User: My target is 5-hydroxyisourate hydrolase: MESGSSPLTTHVLDTTSGLPAGGLGLHLSQLTGLGQQWTELKKSHTDMDGRCPGLLKPGQLQPGTYKLSFDTEGYWKKRGQESFYPYIEVVFTITNESQKFHVPLLLSPWSYTTYRGS
My starting antibody Fv is: VH: QVQLQQSGPRLVRPSQTLSLTCAISGDSGSGAVLIDSWIRQSPSRGLEWLGRTYYIGLWNDDYAVSVKSRITVNPDTSRNQFTLQLNSVTPEDTALYYCARKRVDLEDFSKFKVYWGQGTLVTVSS VL: QSALTQPASVSGSPGQSITISCTGTSSDVGFGDYVSWYQQHPDKAPKVLLYEVSRRASGVSSRFSGSKSGNTASLTISGLQAEDQADYHCSSLRNGTEYVFGGGTKLTVL

Here is the predicted structure of the unmutated complex.
Amino acid sequence: MESGSSPLTTHVLDTTSGLPAGGLGLHLSQLTGLGQQWTELKKSHTDMDGRCPGLLKPGQLQPGTYKLSFDTEGYWKKRGQESFYPYIEVVFTITNESQKFHVPLLLSPWSYTTYRGS
Amino acid sequence: QVQLQQSGPRLVRPSQTLSLTCAISGDSGSGAVLIDSWIRQSPSRGLEWLGRTYYIGLWNDDYAVSVKSRITVNPDTSRNQFTLQLNSVTPEDTALYYCARKRVDLEDFSKFKVYWGQGTLVTVSS
Amino acid sequence: QSALTQPASVSGSPGQSITISCTGTSSDVGFGDYVSWYQQHPDKAPKVLLYEVSRRASGVSSRFSGSKSGNTASLTISGLQAEDQADYHCSSLRNGTEYVFGGGTKLTVL
Repeated sequence: MESGSSPLTTHVLDTTSGLPAGGLGLHLSQLTGLGQQWTELKKSHTDMDGRCPGLLKPGQLQPGTYKLSFDTEGYWKKRGQESFYPYIEVVFTITNESQKFHVPLLLSPWSYTTYRGS
Repeated sequence: QVQLQQSGPRLVRPSQTLSLTCAISGDSGSGAVLIDSWIRQSPSRGLEWLGRTYYIGLWNDDYAVSVKSRITVNPDTSRNQFTLQLNSVTPEDTALYYCARKRVDLEDFSKFKVYWGQGTLVTVSS
Repeated sequence: QSALTQPASVSGSPGQSITISCTGTSSDVGFGDYVSWYQQHPDKAPKVLLYEVSRRASGVSSRFSGSKSGNTASLTISGLQAEDQADYHCSSLRNGTEYVFGGGTKLTVL
């Protein structure tokens, strides 16, 4: 998807409900400085479809190491559930900034799964 | 196109095990999370969710509290089927039993479909 | 007894609006946004109308809308039509681990 679509996206499924996870806090960071600092690029929440529009705008992707951080404790507390994970971090490296990257999350209070999607 | 075909006995004696099978055609499950459930319906209790099974790197099962001690839902991926086993049935288990599949697209979790079997009326009596 | 409370029946005339309530507890309807509504015609399996309280399933008319306040969810059908005559069921996730249903509401279109 080249015409104006975001180069980096996520999508979260709440596996206990079988529905997209809405209102999940998250932030995107990039490793910068002397390669030893995380710089926050975006802080947001998933929408009702479990997506986070505008994580990066077209053309903003650079080669480098990125981190998606998910506030899973906050998500589950609102639902009266204790989670094994206070937060989840997914760290990945992008070397070809002309590609698009989709980083989905399958989320439960006691497990999570991520993969590189299309 | 996707079809859920139920099979199994329509009369079961008290204390026996009720076993039903749900066979799926038209859906290999590729590219999706599949949440396969059993639901029953009776005049006295209305709709009752019984349980489900699904795979997300490992198999997960959830069962209704009211039947948890007696129920198993088993996947059979090689035959594209899943089964209900309900042990020690009583006349209160008489109901119309449905299987259902919720198919959640791995590329877009908001794209899901729910498919239902035709229903199987099971009578528990001596 | 059903886990969620619905009126046993409601009726309305063509063109009117009707609302069906679904009352639960803080551990189900009042917890999160896990309420769904199903339509069931005679001798048919239930069909999902709404999920996540107010979101319409694919192909469902905008005449169907949903809302929630506290422990009570509501299904509203506007512009009532003869084909809306059916049973309506609500459901909710309970305690994060099981689904529970209401007892069902028979809608009669007069």
How does it sit?

Reply: With each chain numbered sequentially, heavy F109 in CDR-H3 lies against target H11, V12, L13, P104 and L106, while heavy D108 pairs with target R51. Both chains grip the target's T15 to L19 stretch, and light R55 pairs with target D49. All structures and outcomes here are computed predictions, with no lab measurement behind them. The best design so far serves as the template.

User: Would light Y51->L/L93->T hurt the binder's grip?

Reply: Yes, predicted binding weakens. Light Y51 rests on target L19 and light L93 on target S17. Smaller side chains may cover them poorly, but the variant's placement is too uncertain to tell.

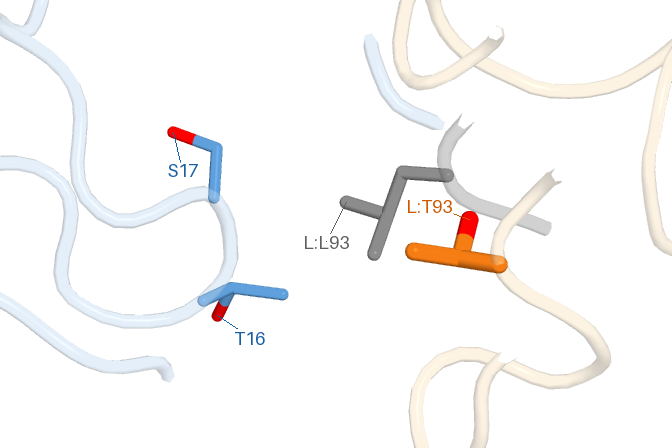
Light L93->T beside target T16 and S17, with the old side chain gray, the new orange and the target blue. Throughout, dashed lines are the polar contacts of just the one model drawn; some don't hold up in repeat predictions, and the text doesn't count them.

User: Does heavy R52->Y/F109->I give better affinity than the template?

Reply: No, far poorer predicted affinity. Heavy R52 hydrogen-bonds to the target's T16 backbone, and heavy F109 covers a largely hydrophobic patch. Either loss could matter, though the variant has no reliable pose.

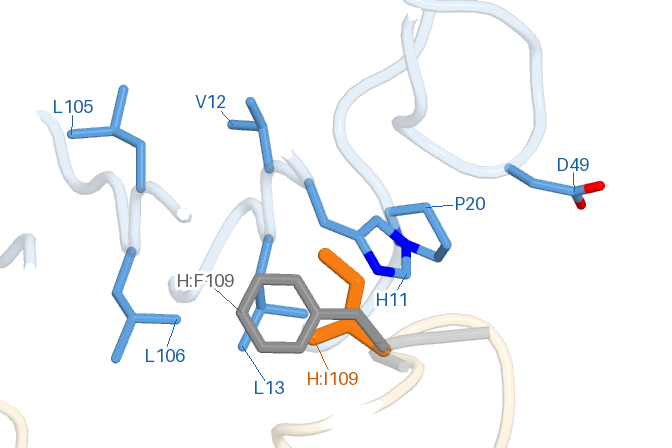
Heavy F109->I among target H11, V12, L13 and L106.

User: Does heavy N60->I/S110->T compromise binding?

Reply: No, it's a large predicted improvement, and becomes the template. Heavy T110 touches target D49 as serine does, heavy position 60 has no stable contact either way, and light Y34 loses its hydrogen bond to target D14. These contacts don't explain the gain.

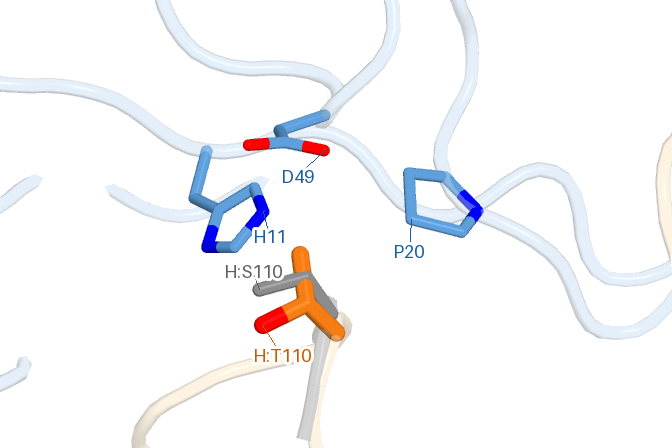
Heavy S110->T near target H11, P20 and D49.

User: Is light Y51->R/E52->D something I'd regret ordering?

Reply: Probably; modelled binding gets far worse. Both original residues press against target L19, whereas their replacements only graze it. Charged arginine and shorter aspartate likely cover this leucine poorly.

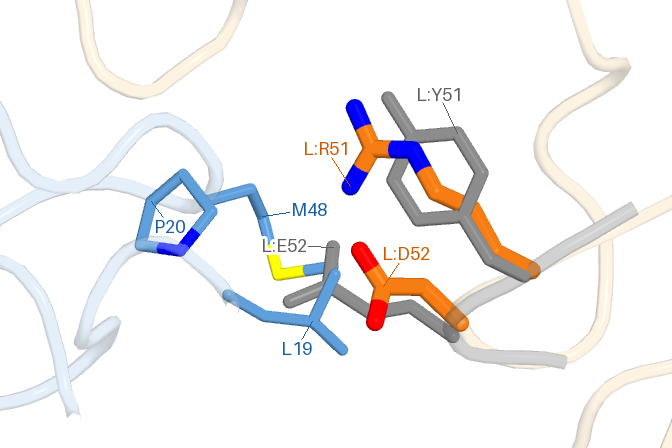
Light Y51->R/E52->D near target L19, P20 and M48.

User: Does heavy V104->I bind less well than the template?

Reply: No, it's predicted to bind better, and is kept. Isoleucine holds target L13 and also reaches G18, so its extra carbon plausibly fills spare room, although heavy I56 leaves target L106.

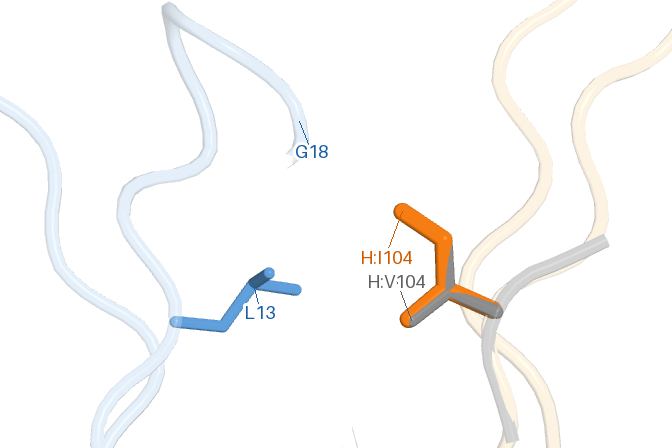
Heavy V104->I beside target L13 and G18.

User: Is heavy I60->N an improvement?

Reply: No; predicted binding is about equal, so the template stays. Heavy I60 now touches target W110, a contact asparagine gives up without evident cost. That suggests heavy T110 drives the earlier paired gain.

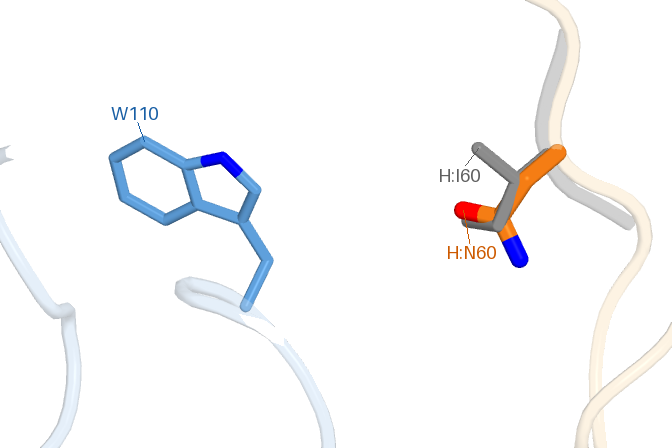
Heavy I60->N near target W110.

User: Would light Y99->D hurt the grip?

Reply: Yes, it's expected to weaken binding. Tyrosine hydrogen-bonds to the target's S17 backbone, while aspartate makes no lasting contact, probably because it is too short.

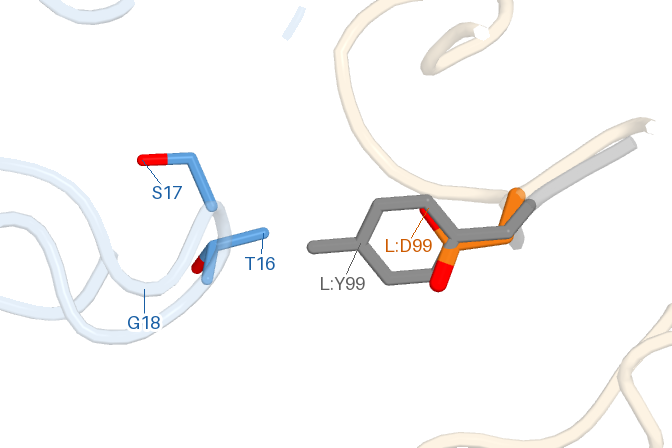
Light Y99->D near target T16, S17 and G18.

User: Does heavy K102->Y/light E52->W give better affinity?

Reply: No, poorer computed affinity. Heavy Y102 keeps the bond to the target's G18 backbone, and light W52 touches target M48 as well as L19. However, light R55 loses its bond to that methionine's backbone. Crowding is possible, but neither mutation is isolated.

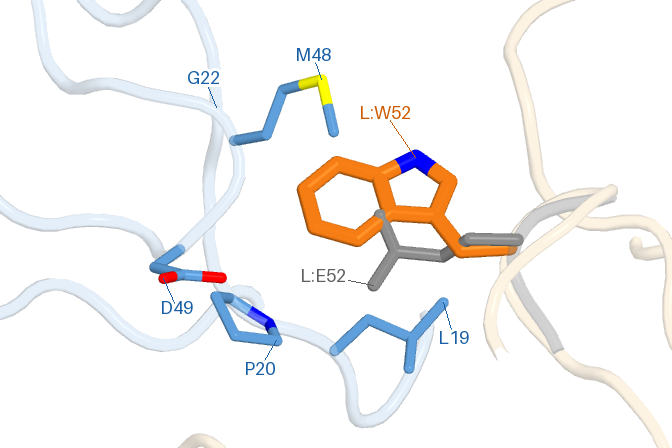
Light E52->W near target L19, M48 and D49.

User: Does light R55->Y/L93->K compromise binding?

Reply: Yes, severely, in the prediction. Light Y55 still touches target M48 but loses arginine's bond to its backbone and the salt bridge to target D49. Light position 93 trades target S17 for a hydrogen bond to T16. The lost charge pair is a plausible cause, though either mutation could contribute.

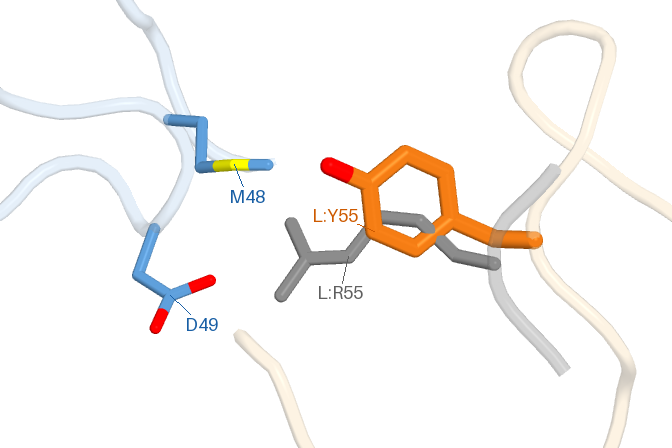
Light R55->Y beside target M48 and D49.

User: Would I regret ordering heavy Y54->T/L106->I/D108->Y?

Reply: Probably; predicted binding falls sharply. Heavy T54 loses hold of target T15, heavy I106 touches target Y115 without the former backbone hydrogen bond, and neutral heavy Y108 cannot form the salt bridge with target R51. Their separate costs are unknown.

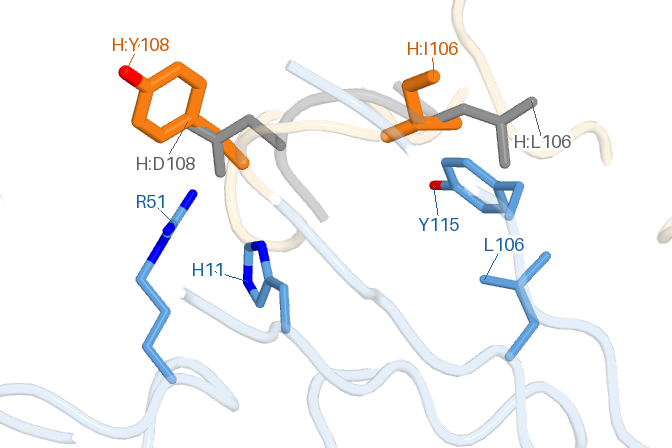
Heavy L106->I/D108->Y near target H11, R51, L106 and Y115.

User: Does heavy R52->H/I104->L bind less well?

Reply: Yes, far less well, as modelled. Histidine may fall short of the target's T16 backbone, and leucine may fit target L13 and G18 less neatly than isoleucine. Without a dependable pose, both remain guesses.

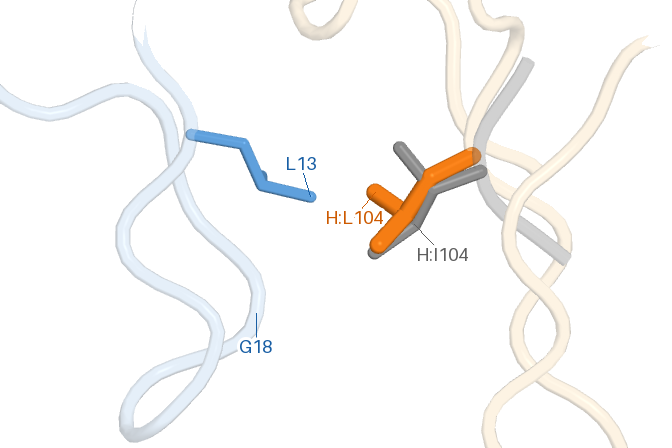
Heavy I104->L beside target L13 and G18.

User: Does light F31->A/G32->E represent an improvement?

Reply: No; predicted binding is neither better nor worse, and the template stands. Contact with target R79 passes from light F31 to light E32, so the ring seems replaceable.

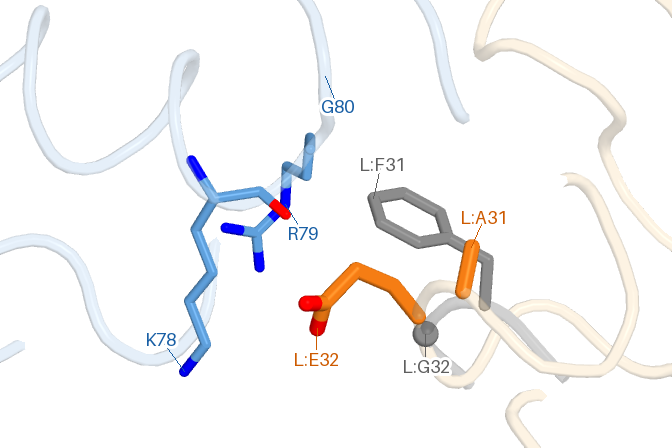
Light F31->A/G32->E near target K78, R79 and G80.

User: Would heavy I60->N/heavy V114->T/light F31->L hurt the grip?

Reply: No, predicted binding improves, making this the template. Heavy N60 gives up target W110, light L31 gives up target R79, and heavy position 114 has no consistent contact before or after. Heavy F112 settles onto target L19, hinting at an indirect effect that no single mutation can claim.

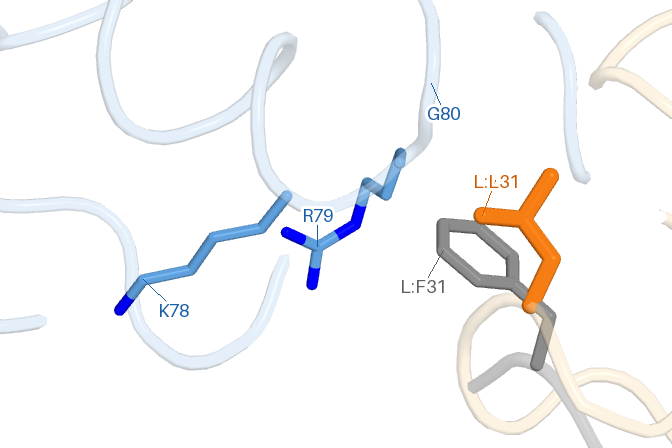
Light F31->L near target K78, R79 and G80.

User: Does heavy L106->W/heavy E107->T/light Y34->F give better affinity?

Reply: No, poorer expected affinity. Heavy W106 adds a hydrogen bond to target Y115, but heavy T107 loses the bond to the target's S118 backbone, and light F34 lacks the hydroxyl that bonds to target R79. The losses may outweigh the gains, which include a salt bridge from light D33 to target R79.

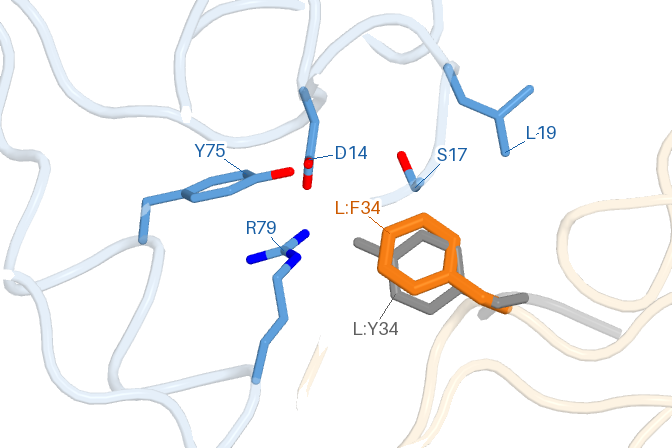
Light Y34->F among target S17, L19 and R79.

User: Does light Y34->H compromise binding?

Reply: No, it's predicted to match the template, which stays. Histidine keeps target S17 but loses target L19 and the bond to R79. Losing that bond therefore seems insufficient to explain the previous variant's decline.

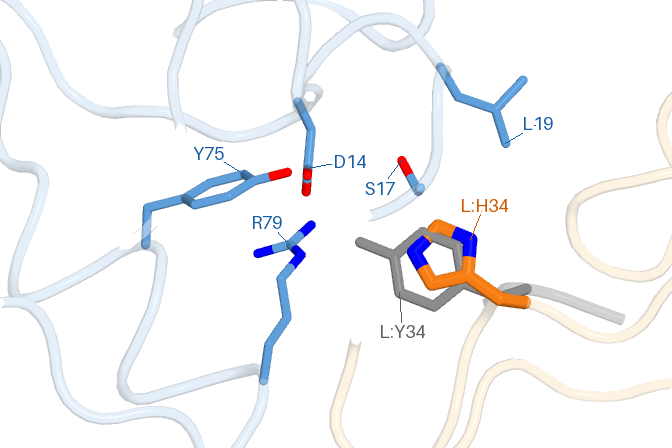
Light Y34->H among target S17, L19 and R79.

User: Which design ranks best overall?

Reply: The one carrying heavy V104->I/S110->T/V114->T and light F31->L. It has a confidently modelled interface and is predicted to bind far better than the start.

Its sequence is: VH: QVQLQQSGPRLVRPSQTLSLTCAISGDSGSGAVLIDSWIRQSPSRGLEWLGRTYYIGLWNDDYAVSVKSRITVNPDTSRNQFTLQLNSVTPEDTALYYCARKRIDLEDFTKFKTYWGQGTLVTVSS VL: QSALTQPASVSGSPGQSITISCTGTSSDVGLGDYVSWYQQHPDKAPKVLLYEVSRRASGVSSRFSGSKSGNTASLTISGLQAEDQADYHCSSLRNGTEYVFGGGTKLTVL

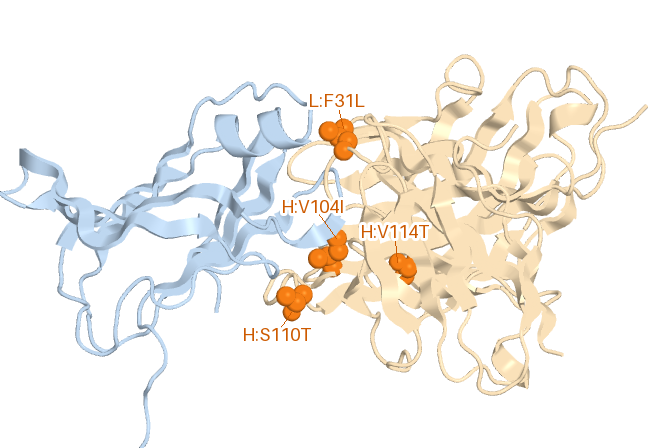
The final complex, with the target pale blue, the binder pale orange and side chains differing from the start as orange spheres.

User: What does this target want from a binder?

Reply: The predictions favor a CDR-H3 with a hydrophobic face: heavy I104 against target L13 and G18, heavy F109 across the strands, and heavy L106 on target Y115, with heavy T110 beside target D49. They also favor side chains long enough to hydrogen-bond to the target's T16 to G18 backbone, as heavy R52, light Y99 and heavy K102 do. Light Y51, light E52 and heavy F112 cover target L19, while heavy D108 and light R55 supply opposite charges to target R51 and D49.

Single mutations support heavy I104 and light Y99; the rest relies on contacts and combined variants. Heavy position 60 and light positions 31 and 34 tolerate some change. The predictions argue against shortening the side chains that reach the target's backbone, uncovering target L19, or replacing the salt-bridging residues with tyrosine.